Interviewer: What is the target, and where does the binder sit?

Designer: It is a NIPSNAP family protein from an unclassified Pseudomonas, possibly just one domain. The site is a helical stretch near its C-terminus. All the structures and binding outcomes we discuss are computed, and none is a measurement.

Interviewer: The target sequence is: MITCHLKYQIDPYQIEAFEHYSKLWIGIVNRMGGTHHGYFLPAEGASNVAYCLFSFPSLSDYERYRKESETDPECISTFALAQEKRFIVSSERTFLRPVLD

The starting design, an 83-residue minibinder, is: SIANISLKELLRILVKMLKAPPEGRRKAFIFLIRLLQALLKKEKEKEEDDDDDDDDEAEEIEEKIRLAAIMIRIFMKDPNFHH

The two are predicted to dock like this:
């Protein structure tokens, strides 16, 4: 089991667009062999930072998911939405070993 | 709903969009995103309907999805897209 942690720098004027985007990715990851643990949007503190966590059985499963996403129509429309609206300024991806009880 | 567009009409629109100036290409890109999202929603509704008599409609929806996805990928890779 491997967990991907994403930290996003987002446009605070487009939080609603980012929220819509996040709901699409929760569905996509769950459909494509992963387990999505959720997105976490600004509530208190910084207005422009969000996080998400999702897991795959292995790094090889994650790599296969990434390759398949390049031709998956739902992934394509979701990537294109982010490119057009530019609500993500930057992101940082970290792969972690989960400890879940 | 834009998801009801015929495949023939979609092809005509896409040919016109490919020849459009940069501002028209941005509008085409937004249209393709909305269209693909609507088609994917319609596809999910057909899978829930479990009606075998509508296989021709399901096949046409799949063809539209494939075409829209290909066109979006083309627009995303076009170096002139953002001008």
């Amino acid at each position: 089991m491997i967990t991907c942690h994403l930290k996003y720098q987002i446009d605070p004027y487009q939080i609603e667009a980012f929220e819509h985007y996040s709901k699409l990715w929760i569905g996509i990851v769950n459909r494509m062999g992963g387990t999505h643990h959720g997105y976490f949007l600004p509530a208190e503190g910084a207005s422009n930072v969000a996080y998400c966590l999702f897991s795959f059985p292995s790094l090889s499963d994650y790599e296969r998911y990434r390759k398949e996403s390049e031709t998956d129509p739902e992934c394509i429309s979701t990537f294109a939405l982010a490119q057009e609206k530019r609500f993500i300024v930057s992101s940082e991806r970290t792969f972690l070993r989960p400890v879940l009880d | 709903s834009i998801a009801n567009i015929s495949l023939k009409e979609l092809l005509r629109i896409l040919v016109k969009m490919l020849k459009a100036p940069p501002e028209g290409r941005r509008k085409a890109f937004i249209f393709l995103i909305r269209l693909l999202q609507a088609l994917l929603k319609k596809e999910k509704e057909k899978e829930e309907d479990d009606d075998d008599d509508d296989d021709d409609e399901a096949e046409e929806i799949e063809e539209k999805i494939r075409l829209a996805a290909i066109m979006i990928r083309i627009f995303m890779k076009d170096p002139n897209f953002h001008h």

How do they meet?

Designer: The binder's second helix lays Leu36 and Leu40 around the target's Pro73, Phe29 and Ile33 on Ala80, and Ile30 on Glu84. Its Arg26 and Lys44 form salt bridges with the target's Glu84 and Glu74. From the third helix, Ile65 and Ala69 meet Pro73, Ile72 and Arg73 meet Ile76, and Met76 rests against Phe79, Ala80 and Gln83. Each trial mutates the reference, meaning the best binder so far.

Interviewer: What comes of Arg26Trp, Ile30Val and His83Met?

Designer: Predicted affinity rises, and this becomes the reference. Trp26 gives up the salt bridge and lies against the target's Glu84, which Val30 still touches. The pose shifts, and the binder's Arg34 takes over the bridge, though it also comes near the target's like-charged Lys85. Met83, in the tail, has no lasting contact. Glu84 may suit nonpolar cover along its stem with a charge at its tip, but no single mutation can take credit.

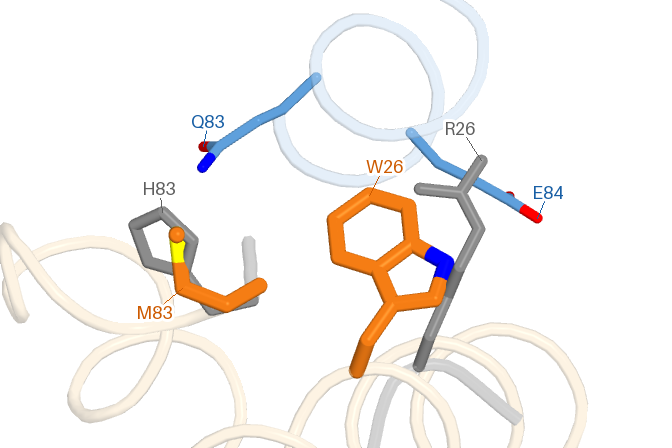
His83Met and Arg26Trp beside the target's Gln83 and Glu84, with old side chains gray, new ones orange and target residues blue. The close-ups each come from a single predicted structure, whose polar contacts are dashed; only those that persist from model to model count as bonds in the text.

Interviewer: And Phe29Tyr, Arg34Lys and Leu40Ala?

Designer: The modelled interface deteriorates sharply, and the binder has no reliable placement, so explanations are inferences from the reference. Tyrosine adds a hydroxyl near the target's nonpolar Ala80, lysine has less reach toward Glu84, and alanine would cover little of Pro73 and Glu74.

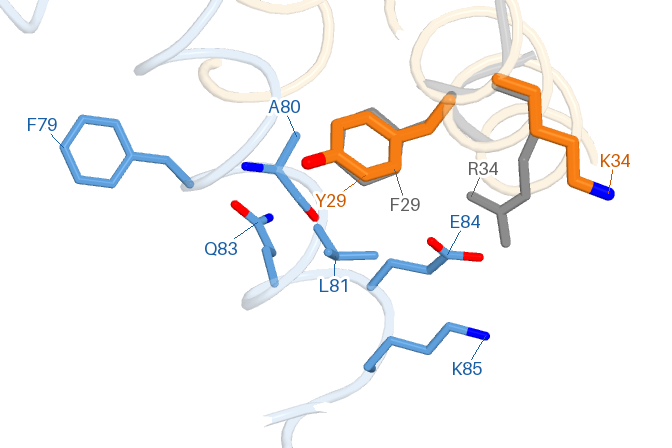
Phe29Tyr and Arg34Lys, overlaid on the reference pose, near the target's Ala80, Glu84 and Lys85.

Interviewer: What about Arg34Ala with Leu40Phe?

Designer: Predicted affinity falls steeply, and the pose is uncertain. Alanine cannot bridge to the target's Glu84, and a rigid ring may fit poorly where leucine meets Pro73 and Glu74. Either could be responsible.

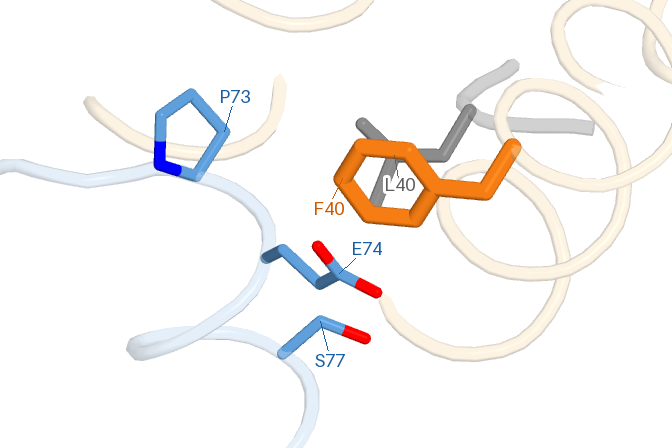
Leu40Phe beside the target's Pro73, Glu74 and Ser77.

Interviewer: Suppose we take Val30Ala, Arg34Trp and Gln37Asp.

Designer: That variant is far less likely to bind, by the model, which cannot place it convincingly. The target's Glu84 would lose both its charged partner and some of valine's cover. The binder's Gln37 only grazes Ser77 and Leu81, but aspartate there adds negative charge facing an already acidic helix.

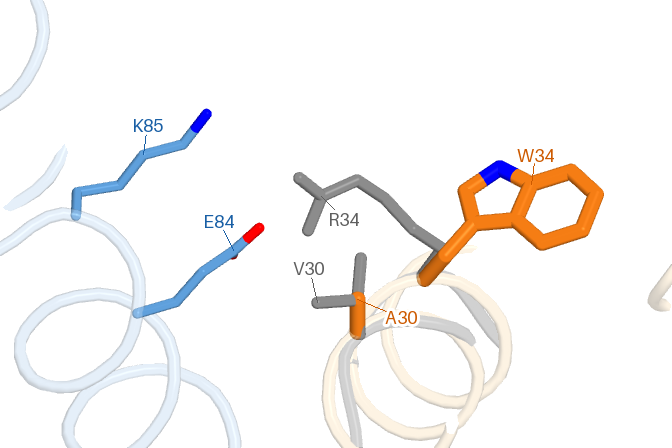
Arg34Trp and Val30Ala, superimposed on the reference pose, with the target's Glu84 and Lys85.

Interviewer: How do Phe29Val, Leu40Lys and Arg73Lys fare?

Designer: The predicted effect is strongly negative, with no dependable pose. Valine offers the target's Ala80 less surface than phenylalanine. Lysine at 40 might pair with Glu74, but it puts a charge by Pro73. The binder's Arg73 lies on Ile76 and hydrogen-bonds to the backbone of Glu70, which lysine may not reproduce.

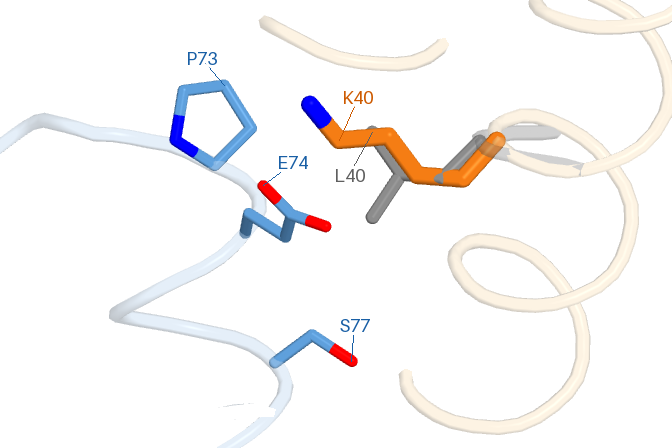
Leu40Lys, laid onto the reference pose, near the target's Pro73, Glu74 and Ser77.

Interviewer: What happens with Phe29Leu and Phe81Ile?

Designer: Predicted affinity falls a long way, and no clear arrangement emerges. Leucine stays hydrophobic but lacks the flat ring that covers the target's Ala80. The binder's Phe81, in the tail, only brushes Gln83, so position 29 seems the likelier cause, though it is not isolated.

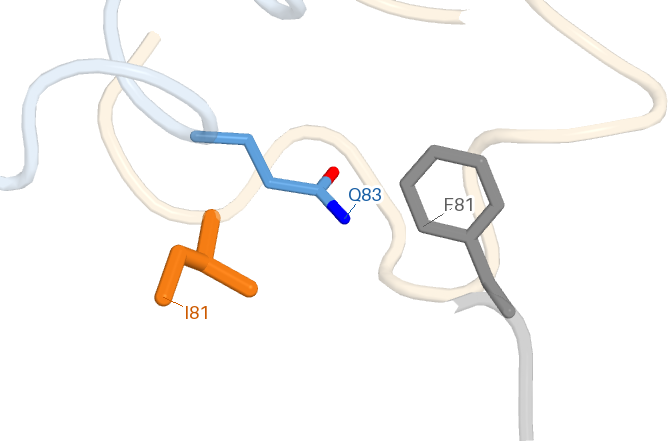
Phe81Ile, overlaid on the reference pose, beside the target's Gln83.

Interviewer: And Gln37Leu with Arg73Leu?

Designer: The modelled interface deteriorates badly, leaving the binder's position in doubt. Leucine at 73 cannot hydrogen-bond to the target's Glu70 backbone, although it could in principle suit Ile76. Leucine at 37 replaces a polar group near Ser77 and Leu81. These contacts do not clearly explain so large a loss.

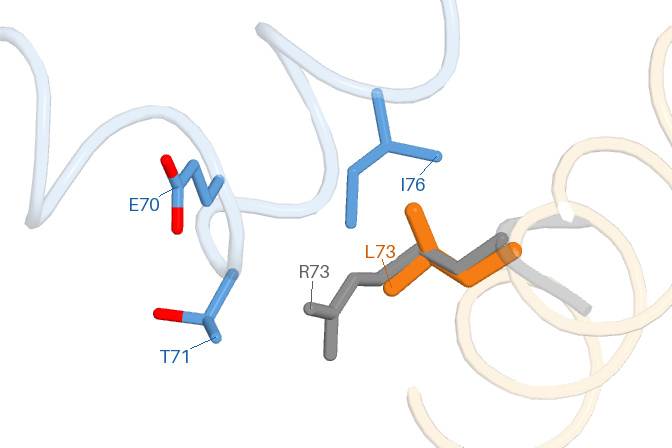
Arg73Leu, placed on the reference pose, with the target's Glu70, Thr71 and Ile76.

Interviewer: Consider Leu36Glu, Arg73His and Met76Gln.

Designer: By the model, binding is much less likely, and the docking is unreliable. Glutamate puts a charge where leucine meets the target's Pro73 and Ser77, and glutamine brings an amide to Phe79 and Ala80. Burying such groups without partners is usually costly. Histidine also lacks arginine's reach toward Glu70.

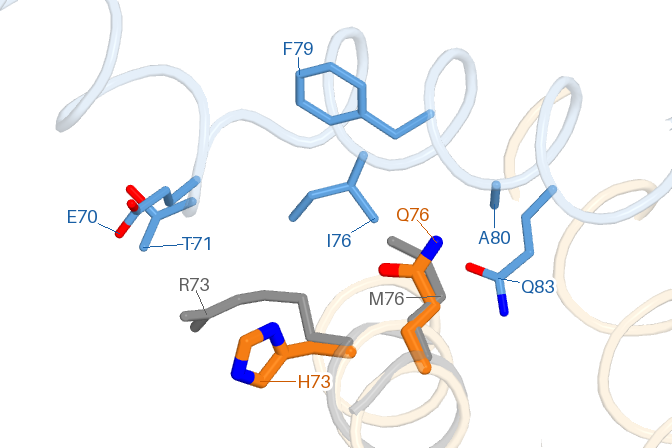
Met76Gln and Arg73His, superimposed on the reference pose, near the target's Glu70, Ile76, Phe79 and Ala80.

Interviewer: What do Val15Lys, Trp26Arg and Asp49Asn do?

Designer: Their predicted effect is heavily negative, and the pose is unresolved. Of the residues replaced, only Trp26 steadily touches the target, at Glu84, so losing its ring is a plausible cause. Lysine at 15, in the binder's first helix, could instead disturb the fold. Asp49 is in a loop off the interface.

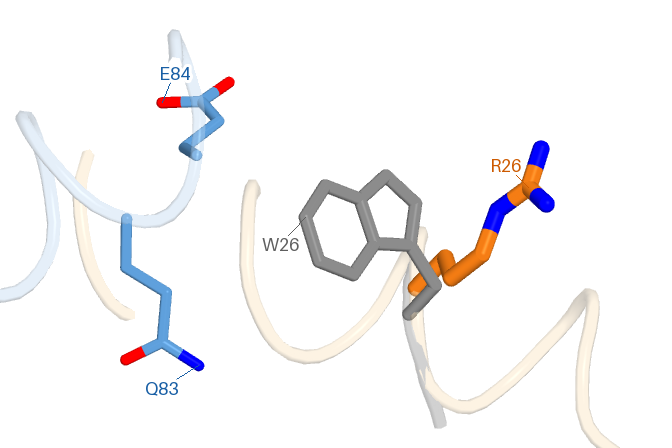
Trp26Arg, laid onto the reference pose, beside the target's Gln83 and Glu84.

Interviewer: How about Trp26Glu, Leu36Ala and Met76Phe?

Designer: Predicted affinity falls drastically, without a trustworthy pose. Glutamate at 26 would face the like charge of the target's Glu84. Alanine withdraws bulk from Pro73 and Ser77, and phenylalanine may be too stiff to follow methionine across Phe79, Ala80 and Gln83.

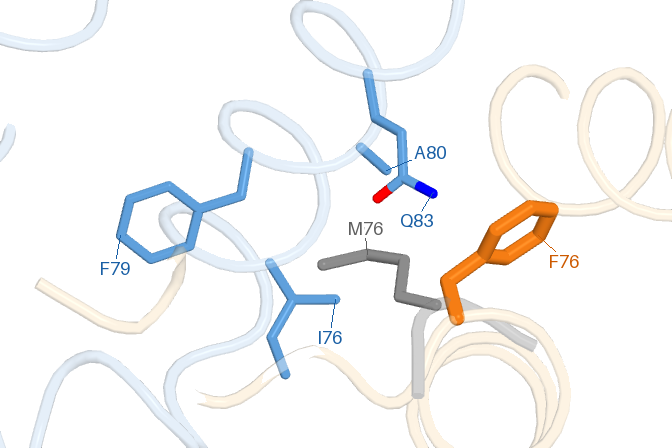
Met76Phe, overlaid on the reference pose, with the target's Ile76, Phe79, Ala80 and Gln83.

Interviewer: And Lys44Tyr together with Arg73Met?

Designer: This pair is far less likely to bind, by the model, and finds no settled position. Tyrosine cannot keep the salt bridge to the target's Glu74. Methionine could lie on Ile76, but cannot keep the hydrogen bond to Glu70. Both remove positive charge near acidic residues, which may matter.

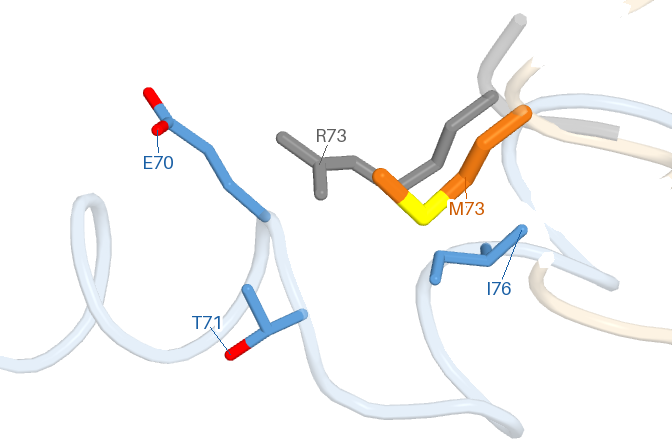
Arg73Met beside the target's Glu70, Thr71 and Ile76.

Interviewer: What follows from Leu40Ile, Ala69Gly and Met76Ile?

Designer: The modelled interface deteriorates severely, and the placement is doubtful. Isoleucine branches close to the backbone, so it may not match leucine's fit on the target's Pro73 and Glu74, or methionine's reach to Phe79. Glycine removes the methyl group touching Pro73 and Ile76 and tends to loosen a helix.

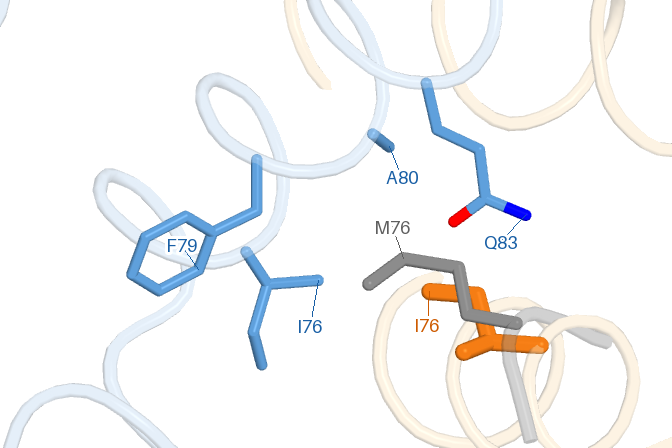
Met76Ile, placed on the reference pose, near the target's Ile76, Phe79, Ala80 and Gln83.

Interviewer: Take Ile33Lys, Leu40Thr and Lys44Asp.

Designer: The predicted effect is very negative, with no credible pose. Lysine brings charge to a nonpolar contact on the target's Ala80, even if Glu84 is nearby. Threonine offers Pro73 less cover, and aspartate would turn attraction to Glu74 into repulsion.

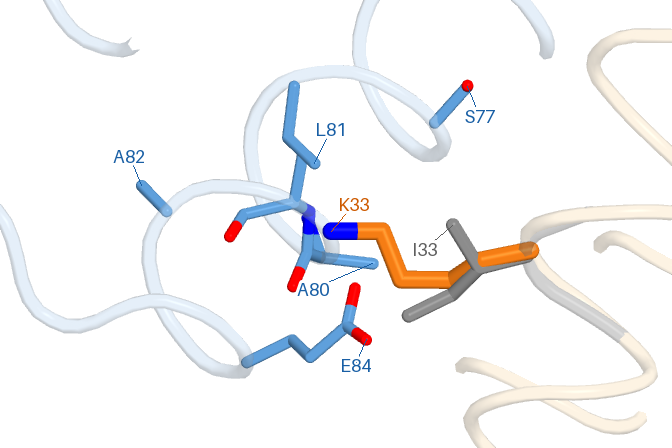
Ile33Lys, superimposed on the reference pose, with the target's Ala80, Leu81 and Glu84.

Interviewer: What about Glu43Arg and Arg73Val?

Designer: The modelled interface improves, and this is the new reference. Val73 keeps contact with the target's Ile76 without the hydrogen bond to Glu70. Arg43 lightly touches Glu74, where the old glutamate had no steady contact, and the binder's Lys44 loses its salt bridge. Neither lost interaction is therefore indispensable. Since leucine and methionine at 73 appear in losing variants, hydrophobicity alone is no explanation. Valine's compactness may help, or the charge reversal at 43.

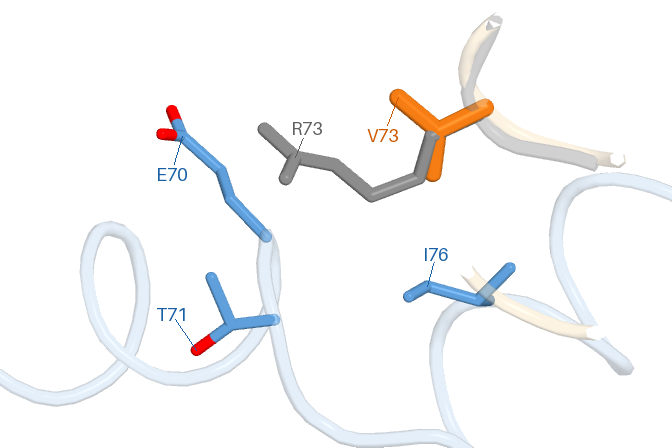
Arg73Val beside the target's Glu70, Thr71 and Ile76.

Interviewer: How do Trp26Arg, Val73Phe and Phe81His turn out?

Designer: Predicted affinity falls sharply. The pose shifts, and Arg26 bridges to the target's Glu84 while the binder's Arg34 lets go. Phe73 only skims Glu70 and Ile76, and Ala69 comes off Ile76. New contacts do appear: His81 and Asp78 make backbone hydrogen bonds with the target's Arg93 and Gln83, Met76 meets Phe79, and Met83 reaches Trp25. They apparently cannot make up for the disturbed helical packing.

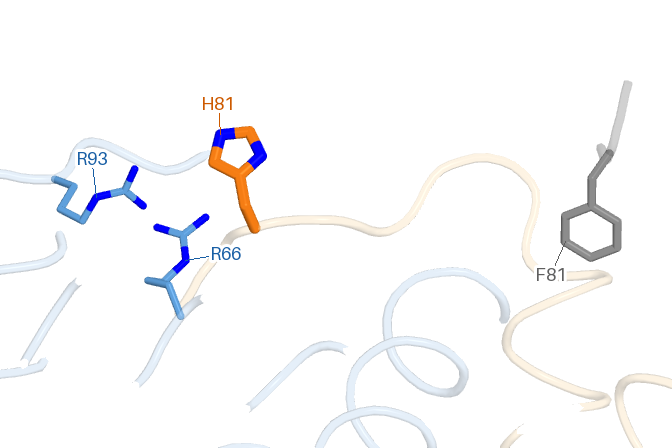
Phe81His, with the old binder laid onto the new pose, near the target's Arg66 and Arg93.

Interviewer: And Ile13Leu, Phe81Ile and His82Ser?

Designer: This variant is more likely to bind, by the model, and becomes the reference. Leu13 stays off the target, while Ile81 brushes its Gln83 and Arg86, and Ser82 brushes Gln83. The binder's Met76 now packs against Phe79 and gains a backbone hydrogen bond with Gln83. Smaller tail residues may let it settle. Phe81Ile is tolerated here, which adds suspicion to Phe29Leu in the earlier pairing.

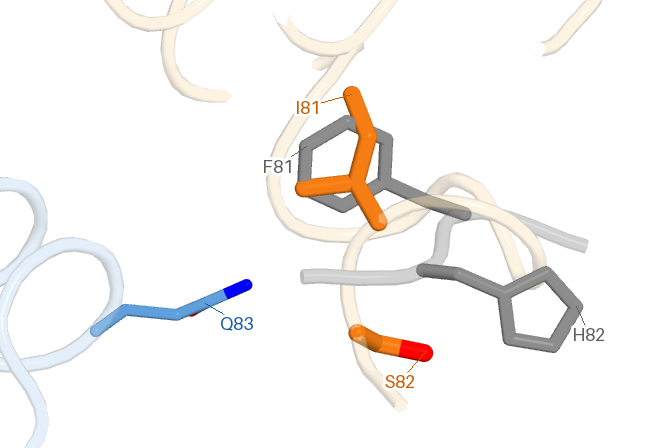
Phe81Ile and His82Ser beside the target's Gln83.

Interviewer: What comes of Met17Val, Ile33Thr and Asp55Glu?

Designer: The predicted effect is negative. Ile33 rests on the target's Ala80 and Glu84, whereas the smaller, more polar threonine only grazes them and Leu81. The binder's Met76 also loses its hydrogen bond with Gln83. Positions 17 and 55 make no steady target contact, so thinner packing at 33 is the likeliest reason.

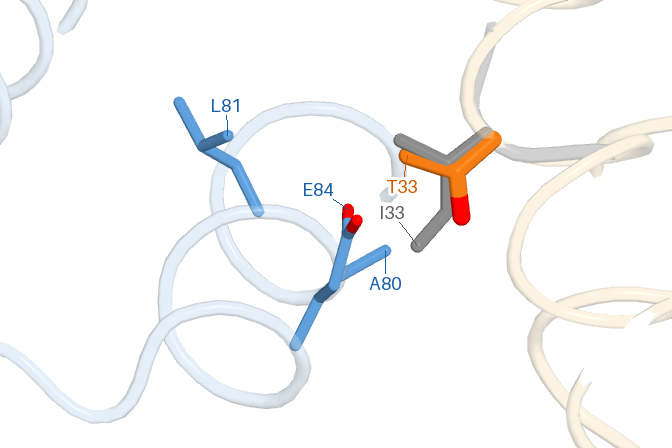
Ile33Thr with the target's Ala80, Leu81 and Glu84.

Interviewer: Suppose we make Met76Leu and Asn80Gly.

Designer: The modelled interface deteriorates greatly. Leu76 still touches the target's Gln83 but loses Phe79, Ala80 and the backbone hydrogen bond. Methionine's long, unbranched chain seems to suit this spot. Position 80 stays off the target, though glycine could loosen the binder's tail.

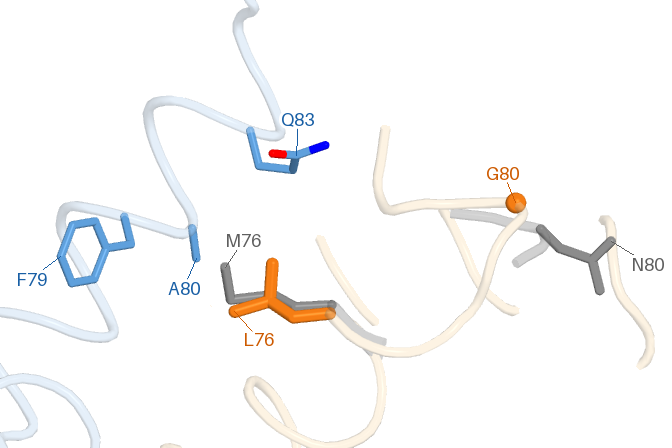
Met76Leu and Asn80Gly near the target's Phe79, Ala80 and Gln83.

Interviewer: And Leu10Val, Lys46Met and Ile72Val?

Designer: Predicted affinity is essentially unchanged, so the reference stays. Val72 meets the target's Ile76 as isoleucine does, suggesting that the extra carbon is dispensable. Neither position 10 nor 46 keeps contact with the target.

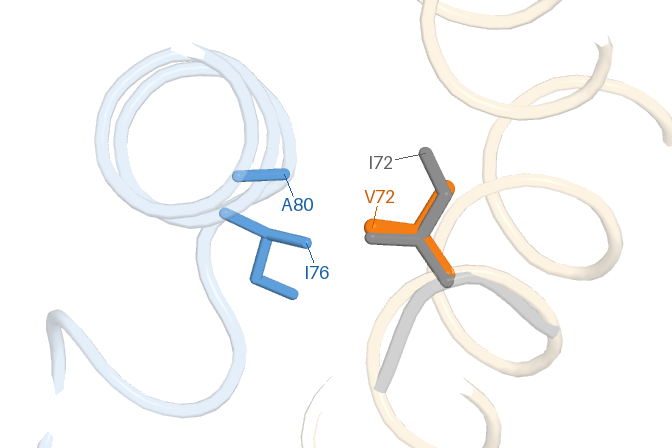
Ile72Val beside the target's Ile76 and Ala80.

Interviewer: Which design is best overall?

Designer: The one carrying Ile13Leu, Arg26Trp, Ile30Val, Glu43Arg, Arg73Val, Phe81Ile, His82Ser and His83Met. It is far more likely to bind than the start, by the model, and its predicted interface is confident. Its sequence is: SIANISLKELLRLLVKMLKAPPEGRWKAFVFLIRLLQALLKKRKEKEEDDDDDDDDEAEEIEEKIRLAAIMIVIFMKDPNISM

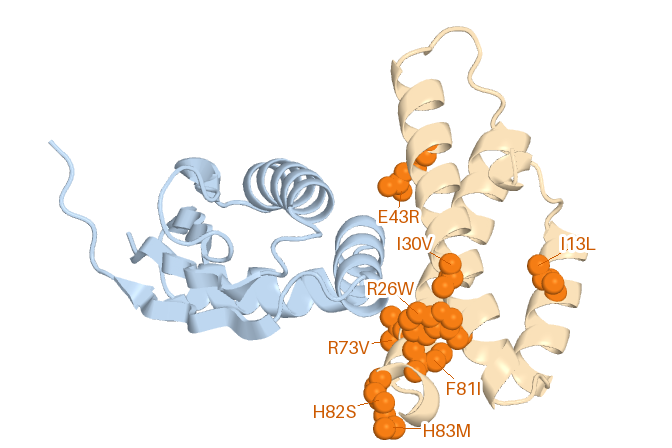
The whole final complex, with the target pale blue, the binder pale orange and side chains that differ from the start as orange spheres.

Interviewer: What does this target want from a binder?

Designer: The predictions favor close, mostly nonpolar packing from two helices. Around the target's Ala80 and Glu84, they favor aromatic Trp26 and Phe29, aliphatic Val30 and Ile33, and Arg34 supplying the salt bridge. Leu36, Leu40 and Ile65 cover the Pro73, Glu74 and Ser77 end. The target's Ile76 suits compact side chains: Ala69, isoleucine or valine at 72, and Val73. The binder's flexible Met76 spans Phe79, Ala80 and Gln83.

They disfavor polar or charged replacements in those nonpolar contacts, acidic residues facing Glu74 or Glu84, and trimming the anchors at 29, 33, 36 and 40. Even conservative swaps at 29, 40 and 76 appear only in losing variants. Because the mutations come in groups, these preferences are inferences, but they suggest preserving the helical fit before adding salt bridges or tail contacts.